A phenylalanine on a loop of the target lies at the centre of this site, with an isoleucine beside it and other phenylalanines nearby. The target is a DUF1499 domain-containing protein from Pseudomonadota, and the binder is a helical minibinder of 84 residues. Every structure and every effect on binding described here comes from computation, not measurement.

Target sequence: MLAMNTSSAELPACPDSPNCVSSQATDERHRIDPLAFSGSPGEALARLKRAVLSEPRMTIVAEEGAYLQCEARSLIFRFVDDLAFQLDAAQGVIHVRSASRTGHSDFGVNRRRVERIRQAFSQQQ

Starting binder: QITPEDRERFFRVVDAGREASAEELPAVIAELAEFAEKYPGQLPLIILDQAAEEHADDSPEVQRRAIREALRRLKREARRRLAQ

Co-folded model of the target and the binder:
Amino acid sequence: MLAMNTSSAELPACPDSPNCVSSQATDERHRIDPLAFSGSPGEALARLKRAVLSEPRMTIVAEEGAYLQCEARSLIFRFVDDLAFQLDAAQGVIHVRSASRTGHSDFGVNRRRVERIRQAFSQQQ
Amino acid sequence: QITPEDRERFFRVVDAGREASAEELPAVIAELAEFAEKYPGQLPLIILDQAAEEHADDSPEVQRRAIREALRRLKREARRRLAQ
């Protein structure tokens, strides 16, 4: 069982496979920028939820405090990618991890989805 | 683990899909879905999902052409992966 650190802002590390991106990863293959925000953490979380739900076949599966967990499913074969977000109010960012459950390469799907979510998030405020 | 028999069948299905008519293509996709279920994570079938999603708003003819191109890419990538 993976240990989920929902209280101190650390999301699970990426595995060795390239089908994972994380704003807390240090290597270029897995690294992606966190979502920057200003203003109220509560308003930022509301914006995040709207941005996440703008993606096709996205479901919010857990929500607690500054933490959000989602699942995205592919169109034909219904492969699942897991997304997790952790807001860090002190740094003014929302950390993100997006990873496929199976396979090795996702051909950039997880990175592109996070970048689309970032775009939607920034356009809403 | 994918068996030698299923590996050979997979490539026959992919080849059939590249030459399939509009009426035949759904059956090819259904058979590929059986492989995805039987051998999760072992075949790069996401390539087809990507193509379908990129062309979801295009005409049926453009969509079919994109799927055929994606089947070509799928064959190449699957051969590389299964050769290891």

The central residue is the target's Phe77, contacted by the binder's second and third helices. The third helix also reaches the target's Phe79, Phe107 and Val109, and makes polar contacts with its Ser74, Arg57 and loop backbone. Each candidate carries substitutions in the binder and is compared with the working design, the best so far, which stays unchanged unless a candidate ranks better.

The first candidate has glutamate in place of Arg73, a fourth-helix residue with no steady target contact. It ranks worse. The glutamate makes no steady contact either, so the contacts do not explain the result.

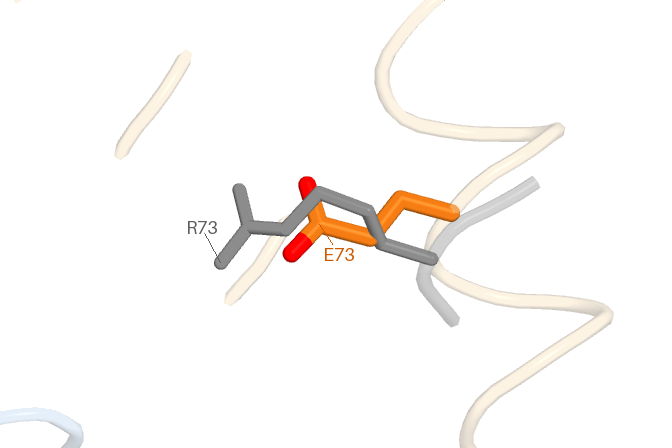
Glutamate in place of Arg73, with no target residue near enough to draw; close-ups show old side chains in gray, new ones in orange and target residues in blue. In every panel, a dashed line is a polar contact in that particular model; the discussion ignores those that don't recur across predictions.

Next come glycine in place of Ala33, which rests on the target's Phe77, and arginine in place of Glu34, its second-helix neighbour with no lasting target contact. Computed binding goes up, and this becomes the working design. Gly33 only grazes Phe77 and Arg34 stays clear, but the binder's Gln50 gains a hydrogen bond to the backbone of target Asp106. The helices may settle differently, though neither substitution can be credited alone.

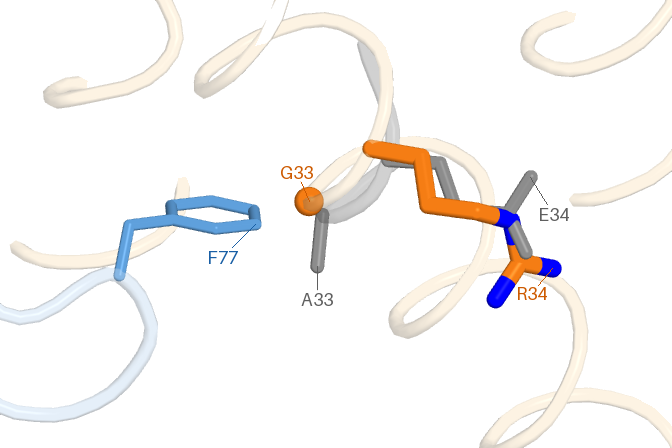
Glycine in place of Ala33 and arginine in place of Glu34, with target Phe77.

In the third helix, a candidate puts glutamine in place of Ile46, which contacts the target's Phe79 and Phe107, and glutamate in place of Ala52, which touches its Ile76. The predicted loss is large, and no reliable binding arrangement emerges. Both substitutions bring polar groups against nonpolar surface, probably shedding water without finding replacement partners.

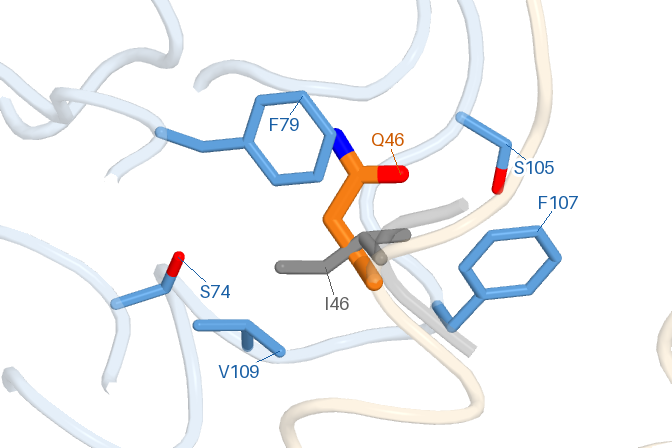
Glutamine in place of Ile46, with target Phe79, Phe107 and Val109.

Another pairs valine in place of Leu32, a contact of target Phe77, with isoleucine in place of Asp49. That aspartate hydrogen-bonds to the target's Ser74 and to the backbone of its Leu75, Ile76 and Phe77. The candidate ranks far worse, with no dependable model of the complex. Isoleucine's side chain cannot form those bonds, a likely cause, although the shorter valine may contribute.

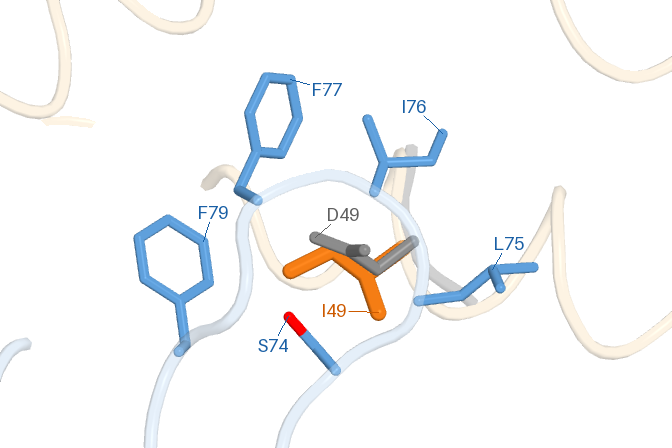
Isoleucine in place of Asp49, overlaid on the working design's pose, with target Ser74, Leu75, Ile76 and Phe77.

Now take tyrosine in place of Leu32, against the target's Phe77, and tyrosine in place of the binder's Glu77, which reaches from the fourth helix to target Phe107. Computed binding is about the same, and neither is kept. Each tyrosine meets the same ring as its predecessor, while the binder's Gln50 loses its bond to target Asp106 and its Glu53 loses contact with target Leu75. Aromatic side chains seem to fit here without a net benefit.

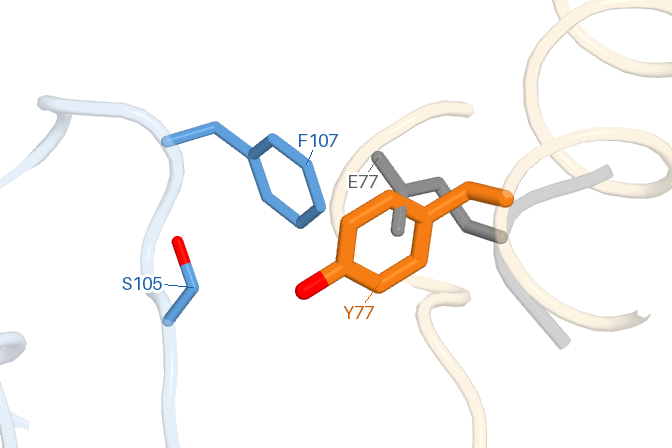
Tyrosine in place of the binder's Glu77, with target Ser105 and Phe107.

In the working design, Ile29 of the second helix and Leu48 of the third both lie against the target's Phe77. With valine in place of Ile29 and lysine in place of Leu48, computed binding goes down sharply. The binder cannot be placed with confidence. A charge inside this hydrophobic pocket is the likelier problem, though the substitutions are not separated.

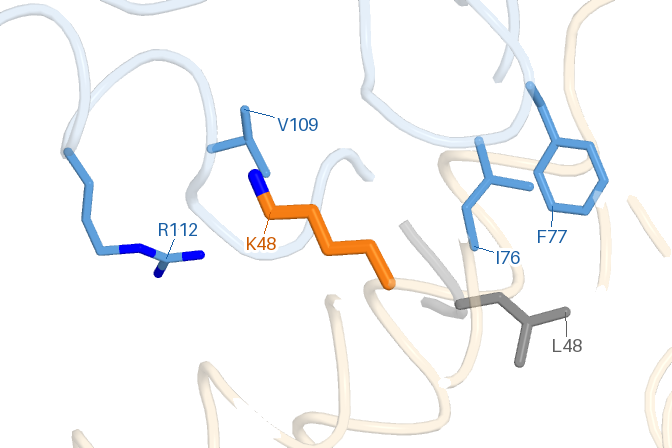
Lysine in place of Leu48, overlaid on the working design's pose, with target Ile76 and Phe77.

Valine in place of Ile29, beside target Phe77, also appears with aspartate in place of Ala52, beside target Ile76. This candidate ranks far worse and has no credible docked structure. As with the earlier glutamate at position 52, a carboxylate facing isoleucine is a plausible cause, but each acid comes with another substitution.

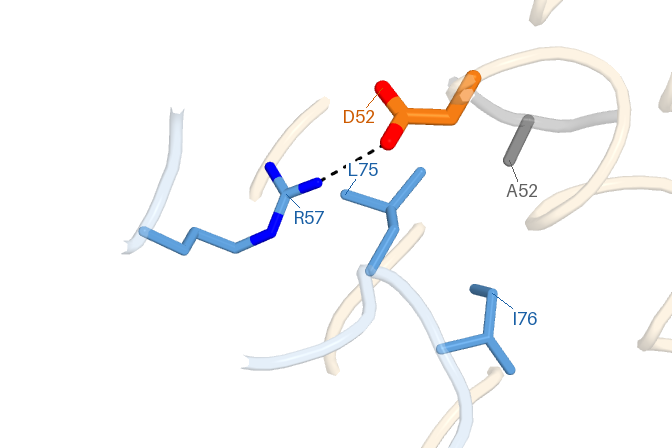
Aspartate in place of Ala52, with target Arg57, Leu75 and Ile76.

A single substitution follows, isoleucine in place of Leu32, which lines the pocket for target Phe77. The result is a predicted loss. Ile32 hardly reaches the ring, and the binder's Gln50 and Glu53 lose hydrogen bonds to the target backbone. Shape probably matters: isoleucine, like valine, branches right next to the backbone, whereas leucine and tyrosine carry their bulk farther out.

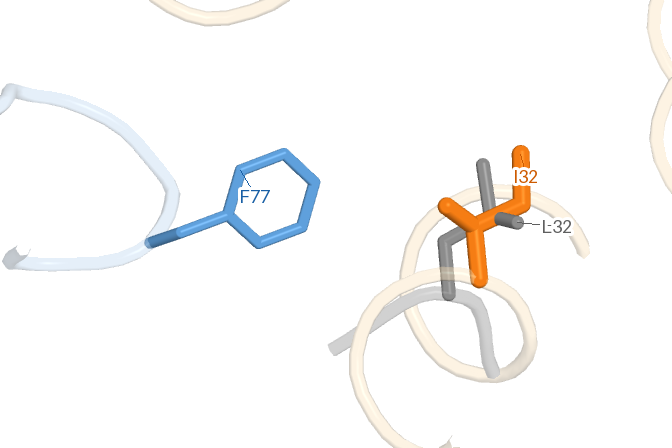
Isoleucine in place of Leu32, with target Phe77.

Tyrosine in place of Asp49 alters only the residue bonded to the target's Ser74 and adjoining loop backbone. Computed binding goes down steeply, and the complex is no longer confidently modelled. A compact carboxylate can accept hydrogen bonds from several directions, which a bulky ring with one hydroxyl presumably cannot imitate.

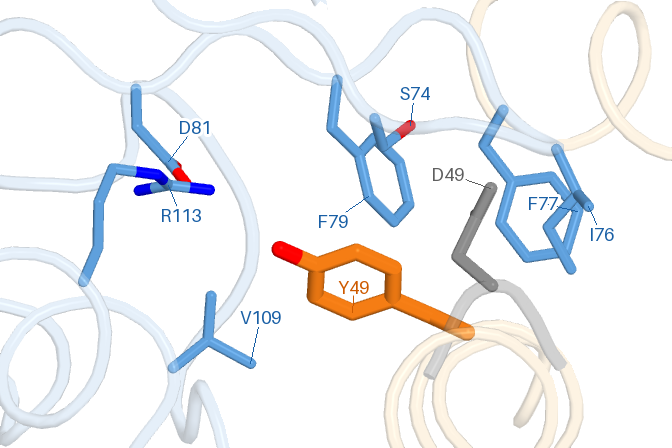
Tyrosine in place of Asp49, with target Ser74, Ile76, Phe77 and Phe79.

The next candidate has valine in place of Leu45, which spans the target's Phe77 and Phe79, and tryptophan in place of Glu53, which forms a salt bridge with its Arg57 and bonds to its Leu75 backbone. A large predicted loss follows, leaving the binding position uncertain. Valine shortens a central hydrophobic contact and tryptophan removes a charge pair, so either could be responsible.

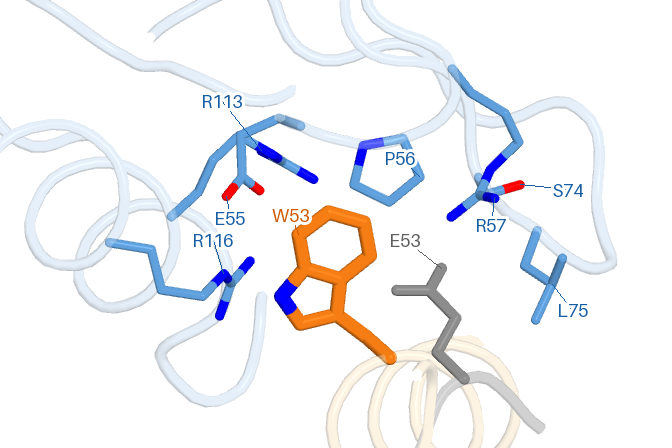
Tryptophan in place of Glu53, with target Arg57, Ser74 and Leu75.

Returning to the side chains around target Phe77, consider valine in place of Ile29 with methionine in place of Leu48. The candidate ranks about level with the working design and is set aside. Both new residues still touch Phe77, although the binder's Glu53 lets go of target Leu75. Since valine is tolerated here, the earlier losses involving it more likely stem from Lys48 and Asp52.

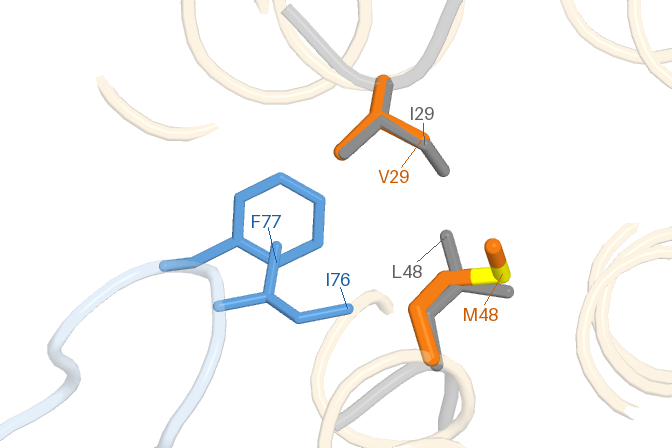
Methionine in place of Leu48 and valine in place of Ile29, with target Ile76 and Phe77.

Proline in place of Ile46, a contact of the target's Phe79 and Phe107, is combined with phenylalanine in place of Ile47, another contact of Phe107. This ranks far worse. The new residues touch the same rings, but the binder's Gln50 loses its backbone bonds to target Asp106 and Phe107 and its contact with target Val109. Proline may distort the helix, or the larger phenylalanine may displace it.

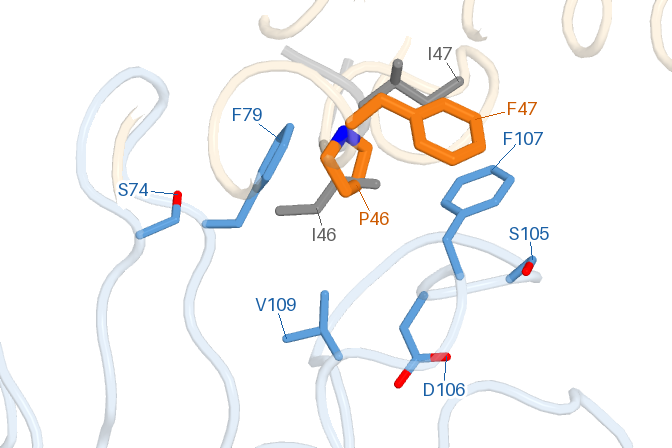
Proline in place of Ile46 and phenylalanine in place of Ile47, with target Phe79, Phe107 and Val109.

Leu45 and Ile46 together cover the target's Phe77, Phe79 and Phe107. Alanine in place of Leu45 and aspartate in place of Ile46 give a large predicted loss, with no trustworthy bound structure. The pair probably leaves a cavity and buries a charge among the aromatic rings.

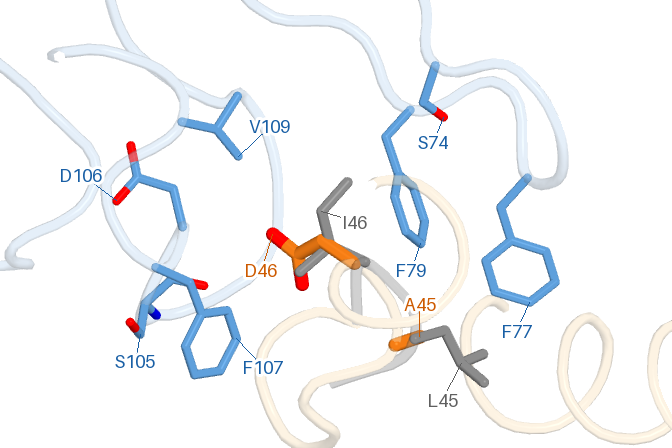
Aspartate in place of Ile46 and alanine in place of Leu45, with target Phe77, Phe79 and Phe107.

Another candidate has leucine in place of Ile46, between the target's Phe79 and Phe107, and leucine in place of the binder's Arg81, which brushes target His104 and Ser105. It ranks better, and both substitutions enter the working design. Leu46 keeps both rings and also reaches target Asp106, while Leu81 makes no steady contact. Leucine may fill the space at position 46 better, though its effect is not isolated. The binder's Gln50 loses its backbone bonds here too, so these appear dispensable.

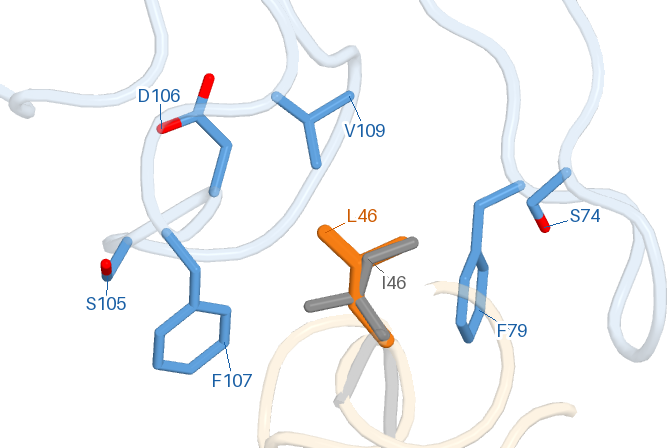
Leucine in place of Ile46, with target Phe79, Asp106 and Phe107.

Then come alanine in place of Gly41, a loop residue skimming the target's Thr102 and Gly103, and methionine in place of Leu45, against its Phe77 and Phe79. Computed binding goes down. Met45 retains both rings, and Ala41 skims target Gly103 and His104. The binder's Ala36 takes up contact with Phe77 as Ile29 loses it, and its Glu53 loses the bond to target Leu75. Either substitution may shift the binder into a poorer fit.

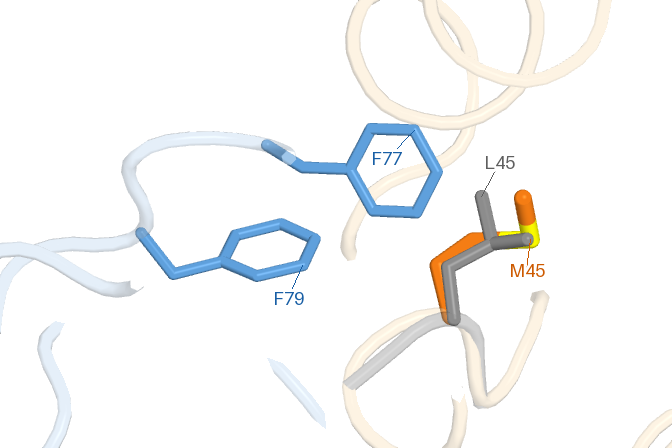
Methionine in place of Leu45, with target Phe77 and Phe79.

Isoleucine in place of Pro44, a loop residue in faint contact with target Phe107, accompanies glutamate in place of Leu45, which covers target Phe77 and Phe79. The candidate ranks far worse, and no convincing complex is found. A charge between the rings is probably costly, and removing proline may also loosen the start of the third helix.

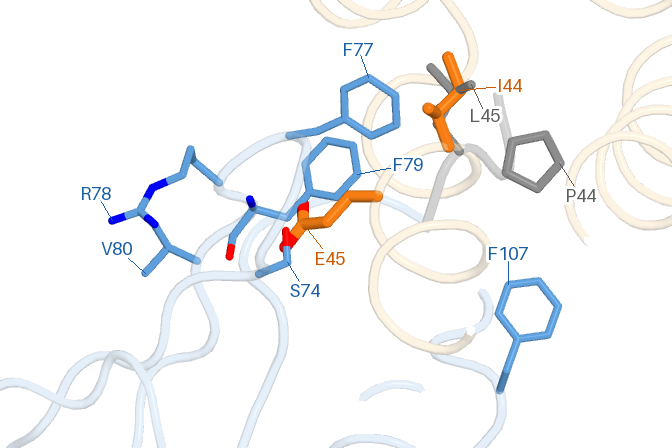
Glutamate in place of Leu45 and isoleucine in place of Pro44, overlaid on the working design's pose, with target Phe77, Phe79 and Phe107.

Lysine in place of Asp49 reverses the charge facing the target's Ser74 and the backbone from Leu75 to Phe77. The predicted loss is large, and the binder has no well-defined placement. Lysine's amine donates hydrogen bonds where aspartate accepts them. Together with the isoleucine and tyrosine results, this suggests that the loop needs a compact acceptor.

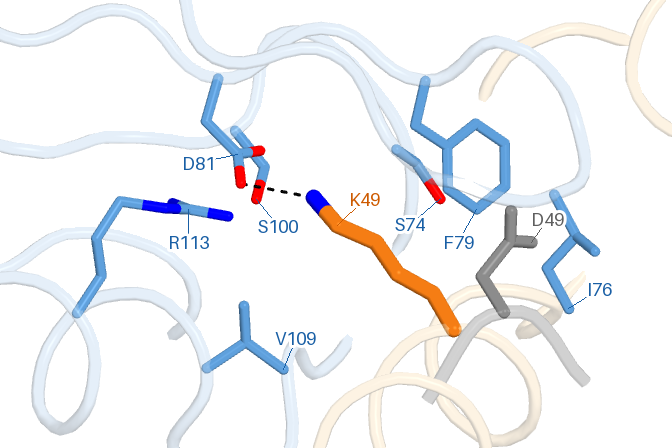
Lysine in place of Asp49, with target Ser74, Ile76 and Phe79.

One position along, a candidate has isoleucine in place of Gln50, which now lies against the target's Phe107 and Val109. This brings a predicted gain and is carried forward. Ile50 touches the same residues. With the glutamine's backbone bonds already gone, a hydrocarbon side chain probably suits this nonpolar patch better than an amide.

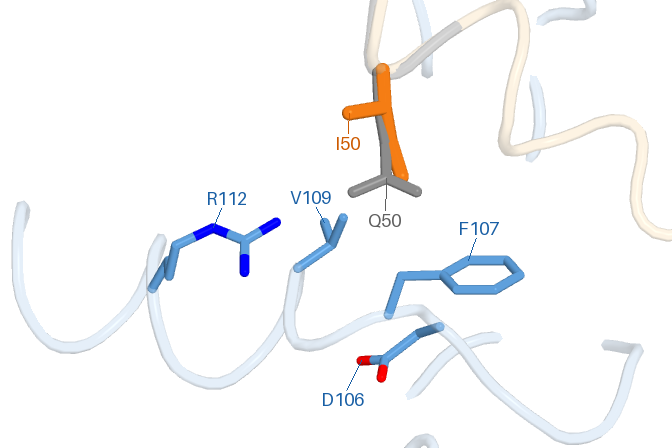
Isoleucine in place of Gln50, with target Asp106, Phe107 and Val109.

That candidate is the best overall, carrying Gly33, Arg34, Leu46, Ile50 and Leu81. It ranks far better than the starting binder, and its predicted interface is confident.

Final binder: QITPEDRERFFRVVDAGREASAEELPAVIAELGRFAEKYPGQLPLLILDIAAEEHADDSPEVQRRAIREALRRLKREARRLLAQ

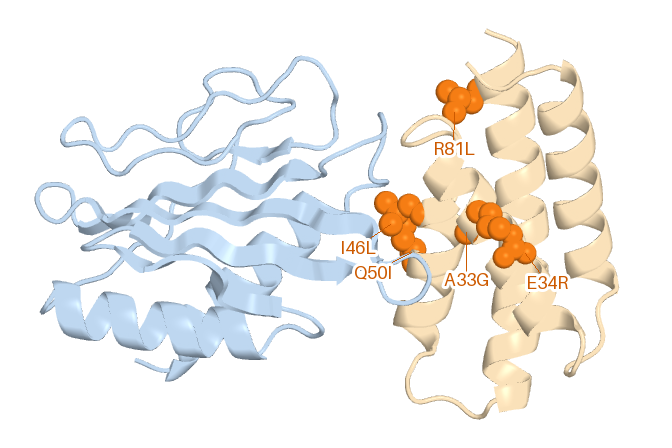
The whole final complex, with the target in pale blue, the binder in pale orange and side chains that differ from the start as orange spheres.

For this target, the predictions favor a hydrophobic face surrounding a precise polar anchor. The anchor is the binder's Asp49, bonded to the target's Ser74 and loop backbone, and every replacement tried there comes with a large predicted loss. At the edge, the binder's Glu53 supplies an acid for target Arg57.

Around target Phe77, the predictions favor nonpolar residues at binder positions 29, 32, 45 and 48. Leucine is the best-supported choice at 45, while 29 tolerates valine, 32 tyrosine and 48 methionine. The patch formed by the target's Phe79, Phe107 and Val109 is best served by the binder's Leu46, Ile47 and Ile50, and target Ile76 by a small nonpolar residue such as Ala52.

The choices to avoid, mostly inferred from paired substitutions, are charges at binder positions 45, 46, 48 and 52, glutamine or proline at 46, shorter side chains at 45, and branching next to the backbone at 32.